# Nanobody substitutions at the interface with a cyclic diguanosine monophosphate-binding protein

The target is a cyclic diguanosine monophosphate-binding protein from Pseudomonadota.

Target sequence: MPTERRHFVRVAFDAPAFLATPSALIEVEVVDLSFKGALVRIASPSALRVGMHTQLSITLAVMEVGIIMTTEVAHIDGNQVGLLCRSIDLDSMTHLRRLIELQLNDPALLDREFKALVSV

Starting nanobody, numbered sequentially along the chain: QVQLQESGGGLVQAGGSLRLSCAASGTSIRNYVMGWYRQAPGKERELVAGISRRGSTIYADSVKSRFTISRDNAKNTVYLQMNSLKPEDTAVYYCAASRRYSADDMYWGQGTQVTVSS

Structure prediction before any mutation:
Amino acid sequence: MPTERRHFVRVAFDAPAFLATPSALIEVEVVDLSFKGALVRIASPSALRVGMHTQLSITLAVMEVGIIMTTEVAHIDGNQVGLLCRSIDLDSMTHLRRLIELQLNDPALLDREFKALVSV
Amino acid sequence: QVQLQESGGGLVQAGGSLRLSCAASGTSIRNYVMGWYRQAPGKERELVAGISRRGSTIYADSVKSRFTISRDNAKNTVYLQMNSLKPEDTAVYYCAASRRYSADDMYWGQGTQVTVSS
């Protein structure tokens, strides 16, 4: 059921993000983001394995802040990879809380601000 | 074929600073995620810092606030500014590059030794 939708940001825009492992740096597209983890899209996830420890970095240029999570690969389904949050520092947690609050209170503003971040 | 050449390593006293450079050839790095890894004797290689094509960065907890990664696509070069160096930062530092959205292709430099004396 969709009760978890109130506790995550459904990312309707591209935010600059990458996923790092001991042997790979992968640019990713963030689909969903929450305190429990993230859903990301990766065109070629073949070097990833369920249980692998990774680190996710997301840049929120409109807020000029970042979110950094230590993560574990929880599932891989085609080009979508579910990442479980193992830890998140206080600054990142504060930024994520603010992002979720914006989505709950003013989702049109959030969507517009993040679409501006993708301009090349 | 991408080739990466590190420079700027050396011996420095604790508390000091070094700036590593990674010059790329064979392709433009603008389409690559770039990073620095390090390997100390007897330890596995670990991420130090990474930088996406669009400039977002990631740092290992042990180097946060002390190290800064940057890229200059016009010079085809990636930098690692290392401040407040500690003996535990002693390692061979490797520049790394990977293509967008691919975990399969990772290019590595030859490495540069950084030694921090107490």

All structures and outcomes described here are computed, and none rests on a binding measurement.

## 1. A103P

The CDR3 substitution A103P leaves the ranking about the same, so the starting design remains the reference, the best design so far on which each step builds. Ala103 contacts target Ile26 and forms a main-chain hydrogen bond with target Ser44. Proline, which has no amide hydrogen, gives up both and rests against target Ala47, an apparently even exchange.

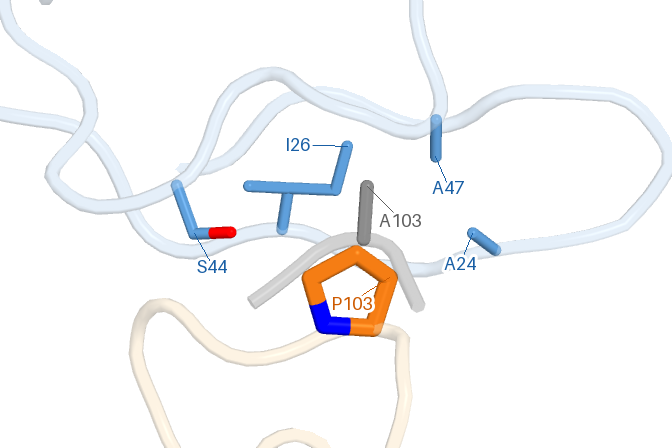
A103P beside target Ala24, Ile26, Ser44 and Ala47, with the old side chain in gray, the new one in orange and target residues in blue. Each close-up shows one of several predicted models, with close polar atoms joined by dashes; some don't hold up in repeat predictions, and the text doesn't count them.

## 2. R54Y and R100G

Together, R54Y in CDR2 and R100G in CDR3 are predicted to improve binding, and both enter the reference. Tyr54 keeps the contact with target Pro16, whose ring is a natural partner for an aromatic side chain. Gly100 only grazes target Glu27, against which Arg100 lay, and binder Asp104 loses its hydrogen bonds to target Ser44 and Ser46. The contacts do not readily explain the gain, and neither substitution can be credited alone.

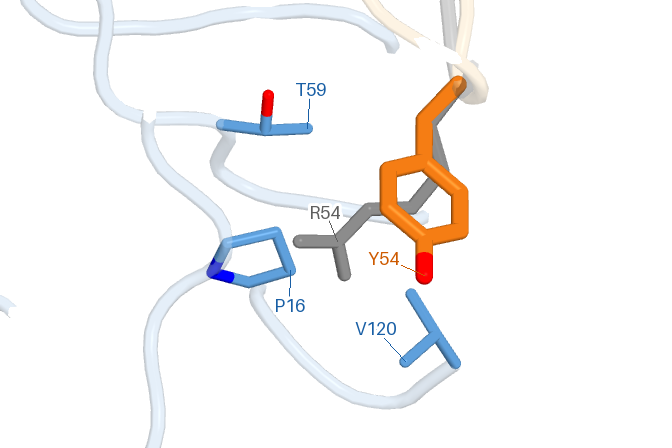
R54Y near target Pro16, Thr59 and Val120, with the old binder superposed on the new pose.

## 3. S52T

With S52T in CDR2, the design scores far below the reference. Threonine meets target Phe18 as serine does, but binder Leu47 parts from target Ala20, and binder Tyr101 from target Glu27. The added methyl group branches close to the backbone and may fit poorly enough to disturb distant contacts.

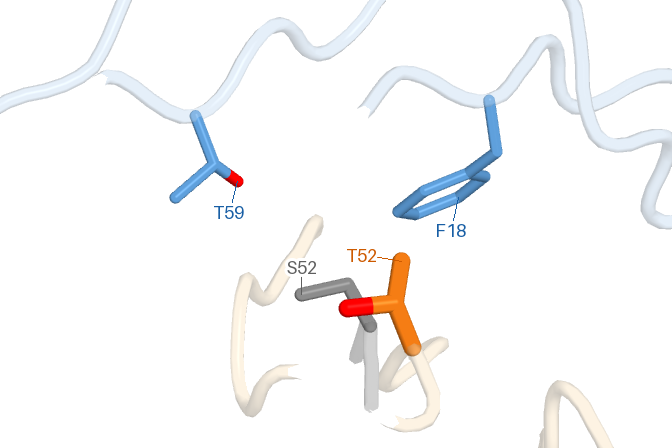
S52T beside target Phe18 and Thr59.

## 4. G50P and Y59R

The CDR2 pair G50P and Y59R ranks about level with the reference and is not retained. Pro50 contacts target Phe18 and Leu25, where glycine offered little, and Arg59 trades a backbone hydrogen bond to target Gln55 for a salt bridge with target Glu64. The binder shifts, separating its Tyr37, Tyr54 and Ile58 from target Leu25, Pro16 and Phe18, respectively. Gains and losses seem to cancel.

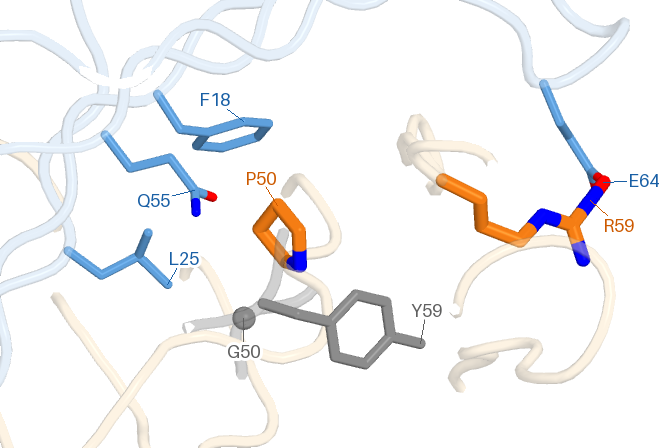
G50P and Y59R with target Phe18, Leu25, Gln55 and Glu64.

## 5. S52R and S56V

Combining S52R and S56V in CDR2 is predicted to impair binding severely. In the reference, Ser52 lies against target Phe18, while Ser56 hydrogen-bonds to target Ser57 and touches target Thr59. The variant cannot be placed reliably, so its contacts are unknown. Arginine may be too long for the site, and valine lacks a hydroxyl, but their effects cannot be separated.

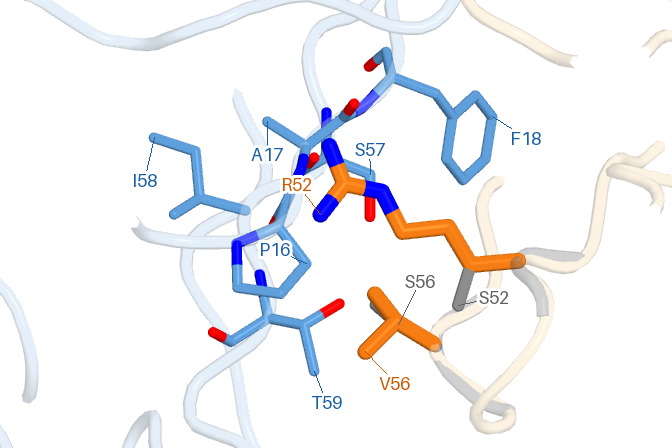
S52R and S56V, superposed on the earlier design's pose, near target Pro16, Phe18, Ser57 and Thr59.

## 6. S52I and Y59L

The variant carrying S52I and Y59L, both in CDR2, ranks far worse. Ile52 reaches target Pro16 as well as Phe18, but Leu59 lacks the backbone hydrogen bond to target Gln55, and binder Val33 and Tyr101 lose contact with target Glu27. Isoleucine is β-branched like threonine, so the difficulty of step 3 may recur, although Leu59 could contribute.

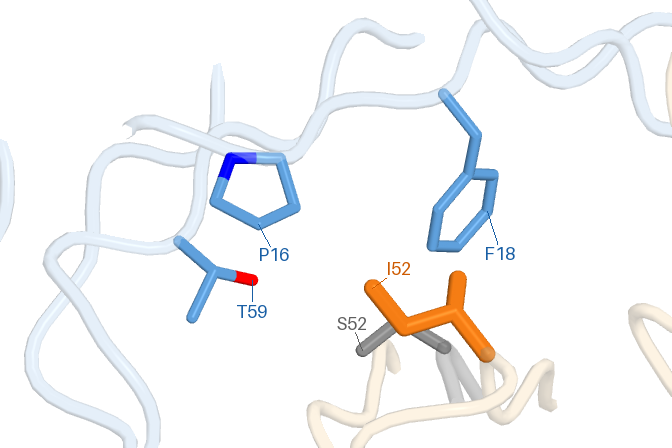
S52I among target Pro16, Phe18 and Thr59.

## 7. S52Y

On its own, S52Y scores far below the reference. No dependable binding geometry emerges for this variant. An aromatic ring might seem a good partner for target Phe18, but the space that serine occupies beside it is probably too small for tyrosine.

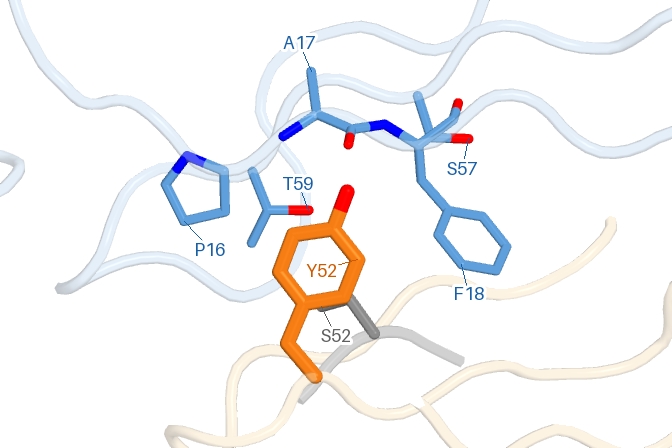
S52Y with target Pro16, Ala17, Phe18, Ser57 and Thr59.

## 8. S56R and Y59L

Pairing S56R with Y59L in CDR2 is predicted to impair binding greatly. Arg56 still touches target Thr59 but lacks serine's hydrogen bond to target Ser57. Leu59 again fails to bond to target Gln55, and binder Ile58 leaves target Ile68. The pair appears to loosen the hold of CDR2 on these target strands.

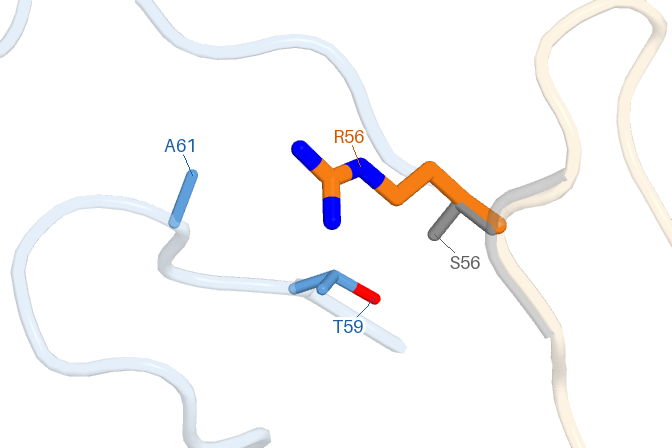
S56R near target Thr59 and Ala61, with the old binder superposed on the new pose.

## 9. Y101G

Y101G in CDR3 ranks better and is carried into the reference. The tyrosine's contact with target Glu27 disappears, but the main-chain hydrogen bond with target Ser44 survives. The backbone of binder Gly100 gains a hydrogen bond to target Glu27, and binder Tyr54 reaches target Thr59. Consecutive glycines plausibly let the loop bring its main chain closer to the target.

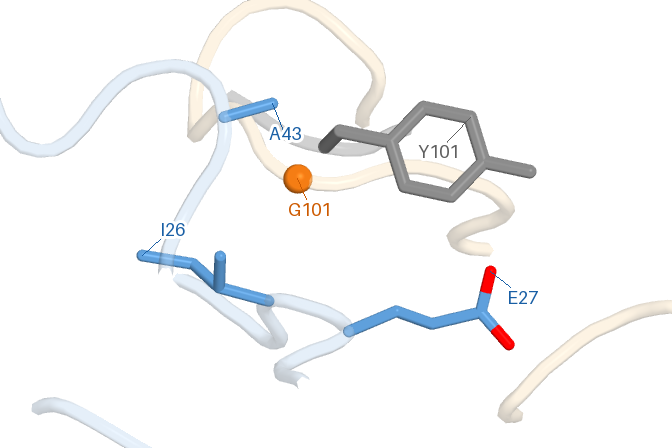
Y101G beside target Ile26, Glu27 and Ala43.

## 10. Y59H and S98N

With Y59H in CDR2 and S98N in CDR3, the design scores above the reference and replaces it. His59 preserves the backbone hydrogen bond to target Gln55. Asn98, a short polar residue like serine, still bonds to the backbone of target Leu25, though it no longer nestles against that residue. These similar contacts leave the gain unexplained, and either substitution could be responsible.

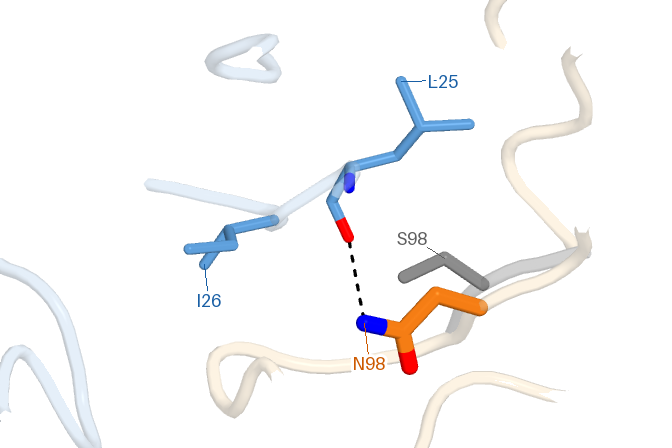
S98N next to target Leu25 and Ile26.

## 11. S56Y

The single CDR2 substitution S56Y ranks far worse. Tyrosine exchanges the hydrogen bond to target Ser57 for contacts with target Pro16 and Val120. Backbone hydrogen bonds from binder His59 to target Gln55 and from binder Gly100 to target Glu27 are also lost. Consistent with steps 5 and 8, this position seems to suit a small polar side chain.

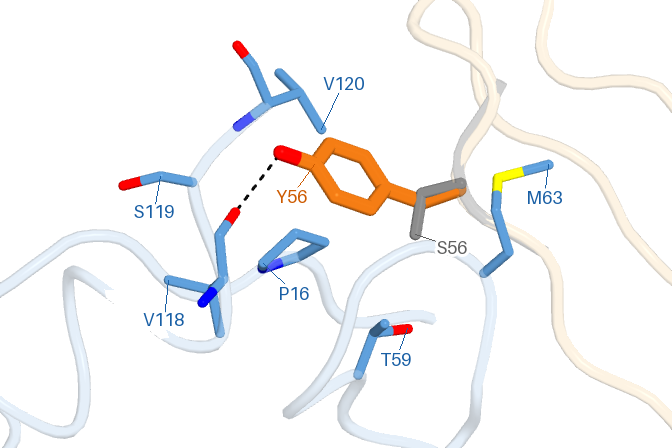
S56Y near target Pro16, Thr59, Met63 and Val120, with the old binder superposed on the new pose.

## 12. V33A and Y54E

V33A in CDR1 and Y54E in CDR2 are together predicted to impair binding. Ala33 keeps target Phe18 and Glu27 but no longer reaches Leu25. Glu54 finds no stable partner, whereas tyrosine lay against target Pro16 and Thr59. The binder moves, bringing its framework residues Glu44 and Arg45 to target Pro22. Both substitutions remove nonpolar surface, which may account for the decline.

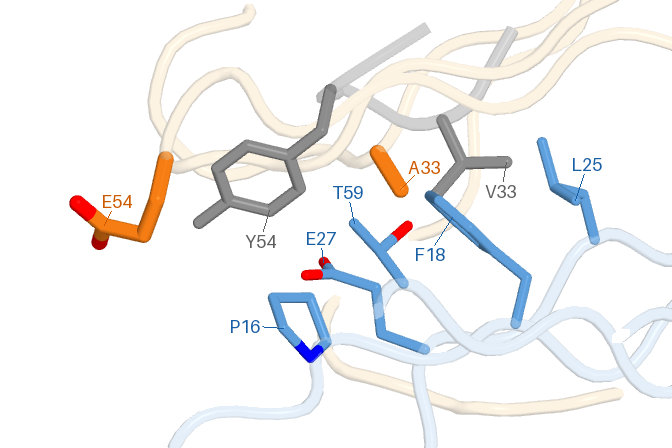
V33A and Y54E with target Pro16, Phe18, Leu25, Glu27 and Thr59.

## 13. G35Y

After G35Y in CDR1, the design scores far below the reference. Gly35 only skims target Leu25, whereas tyrosine bonds to that residue's backbone and contacts target Ala24. However, the binder is displaced, and its framework Tyr37 loses a hydrogen bond to the target Thr21 backbone and its contact with target Pro22. The new ring probably acts as a wedge.

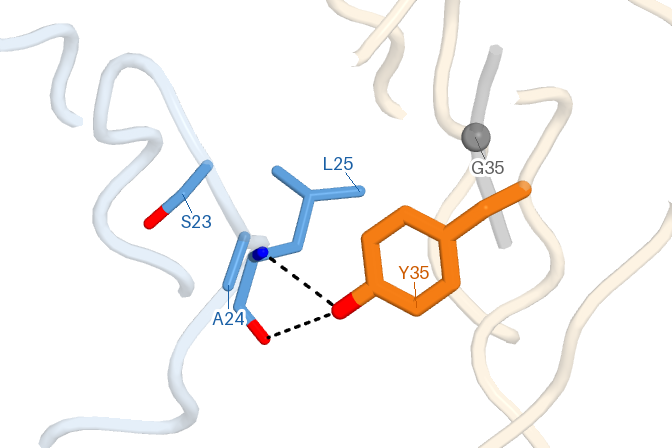
G35Y beside target Ser23, Ala24 and Leu25.

## 14. I58Y

I58Y in CDR2 is predicted to impair binding sharply. Locally the exchange looks attractive, since tyrosine keeps isoleucine's contacts with target Phe18 and Ile68, adds Ser57 and hydrogen-bonds to Gln55. Yet binder Ser56 loses its bond to target Ser57, and binder Tyr37 withdraws from target Ser23 and Ala24. The larger side chain seems to fit only at the expense of other contacts.

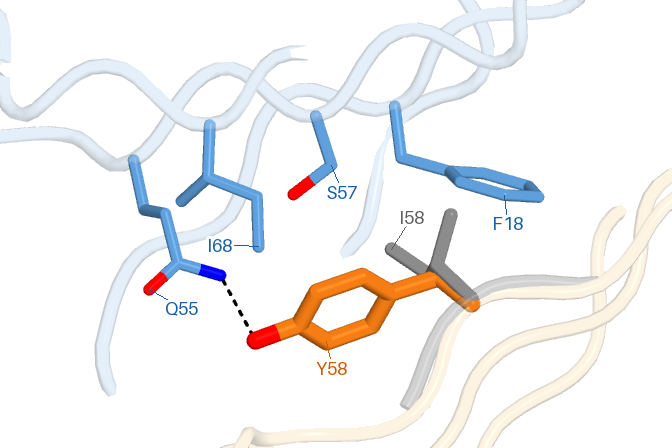
I58Y among target Phe18, Gln55, Ser57 and Ile68, with the old binder superposed on the new pose.

## 15. R99N and G100L

The adjacent CDR3 substitutions R99N and G100L rank far worse. Position 99 has little contact with the target before or after. Gly100, however, hydrogen-bonds through its backbone to target Glu27, while Leu100 merely brushes target Ala43. Binder Gly101 also loses its bond with target Ser44. The loop may need glycine to hold this conformation, although an effect of Asn99 is not excluded.

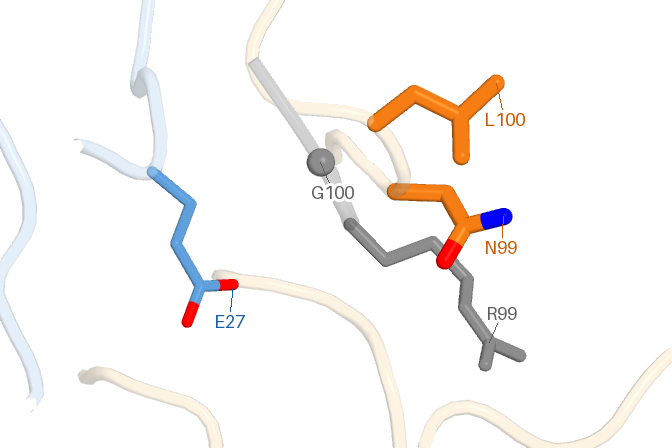
R99N and G100L near target Glu27.

## 16. V33L and S52N

V33L in CDR1 with S52N in CDR2 leaves predicted binding essentially unchanged, and the reference stands. Leu33 adds target Ile26 to valine's contacts, and Asn52 stays against target Phe18 while bonding to target Thr59. Binder Ser56 switches its hydrogen bond from target Ser57 to Thr59, and target Glu27 loses its salt bridge with binder Arg53 and a bond from binder Gly100. Asparagine may be tolerated here because it is modest in size and not β-branched.

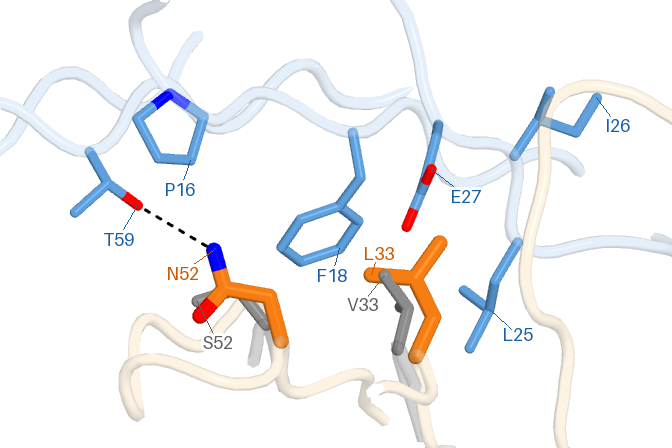
V33L and S52N with target Phe18, Leu25, Ile26, Glu27 and Thr59.

## 17. N98E and G100N

A design with N98E and G100N in CDR3 scores far below the reference. Glu98 touches target Leu25, but its hydrogen bond goes to the backbone of target Glu27 rather than Leu25. Asn100 forfeits glycine's bonds to target Glu27, and binder His59 loses its bond to target Gln55. The parallel with step 15 points to the loss of glycine, though neither step isolates it.

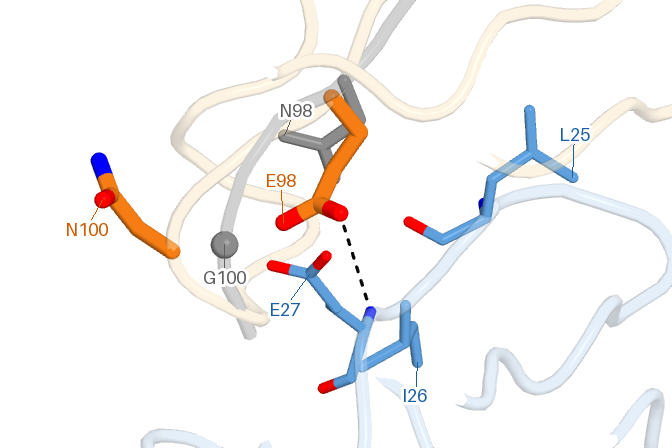
N98E and G100N along target Leu25, Ile26 and Glu27.

## 18. S52T

Repeated on the current reference, S52T again ranks far worse. Contact with target Phe18 persists, but backbone hydrogen bonds from binder His59 to target Gln55 and from binder Gly100 to target Glu27 break, despite some new packing elsewhere. The same outcome in two backgrounds strengthens the inference that β-branching at this position unsettles the wider interface.

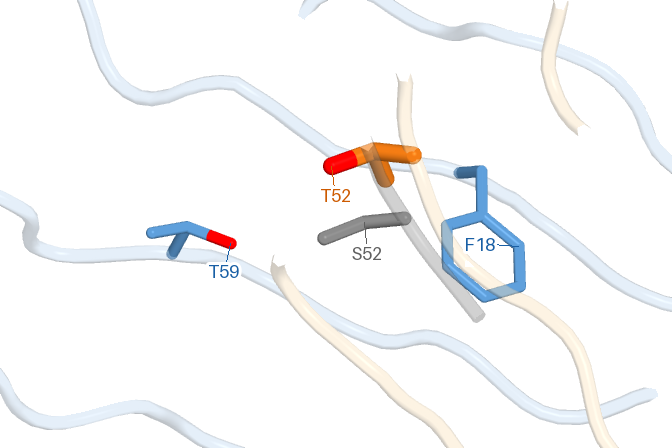
S52T next to target Phe18 and Thr59.

## 19. V33W and R53V

V33W in CDR1 combined with R53V in CDR2 is predicted to impair binding severely. Trp33 touches target Phe18 and Glu27 but loses Leu25, and valine cannot replace the salt bridge from Arg53 to target Glu27. Framework residues Tyr37 and Leu47 also leave target Leu25 and Ala20, respectively. Excess bulk, the missing charge or both may be responsible.

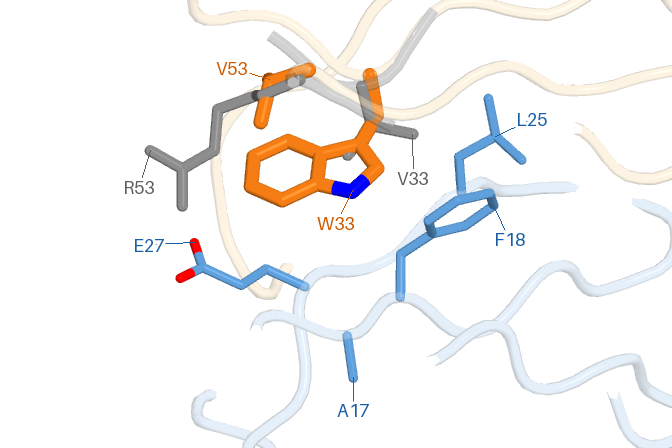
V33W and R53V with target Ala17, Phe18, Leu25 and Glu27.

## The resulting design and the target's preferences

The best design is the reference established in step 10. It carries R54Y, Y59H, S98N, R100G and Y101G, ranks far better than the start, and has a confidently predicted interface.

Final sequence: QVQLQESGGGLVQAGGSLRLSCAASGTSIRNYVMGWYRQAPGKERELVAGISRYGSTIHADSVKSRFTISRDNAKNTVYLQMNSLKPEDTAVYYCAANRGGSADDMYWGQGTQVTVSS

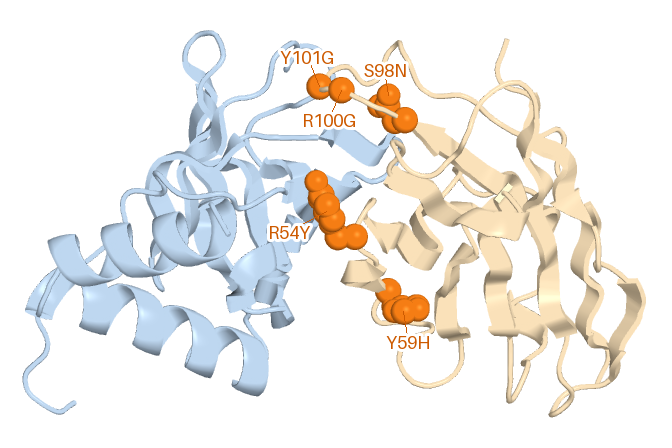
The final complex, with the target in pale blue, the binder in pale orange and side chains that differ from the start as orange spheres.

The predictions favor medium-sized aliphatic side chains over the target's nonpolar strand residues: binder Val33 against target Phe18 and Leu25, Ile58 against target Phe18 and Ile68, and Leu47 against target Ala20. Framework Tyr37 covers target residues 21 to 25 and bonds to their backbone, while binder Tyr54 lies against target Pro16 and Thr59.

Much of the polar recognition involves main-chain atoms. Binder Gly100 and Gly101 bond to target Glu27 and Ser44, the short polar Asn98 to target Leu25, and His59 to target Gln55. Binder Ser56 offers a hydroxyl to target Ser57, and Arg53 a positive charge to target Glu27, although step 16 suggests that both interactions can be compensated.

The predictions disfavor β-branched or large residues at binder position 52 and tyrosine at 35, 56 or 58. Paired substitutions also argue, less directly, against replacing Gly100, placing leucine at 59, or using very small or very large residues at 33. Overall, they favor compact side chains that let the binder's backbone approach the target, since added bulk often makes a local contact while breaking others.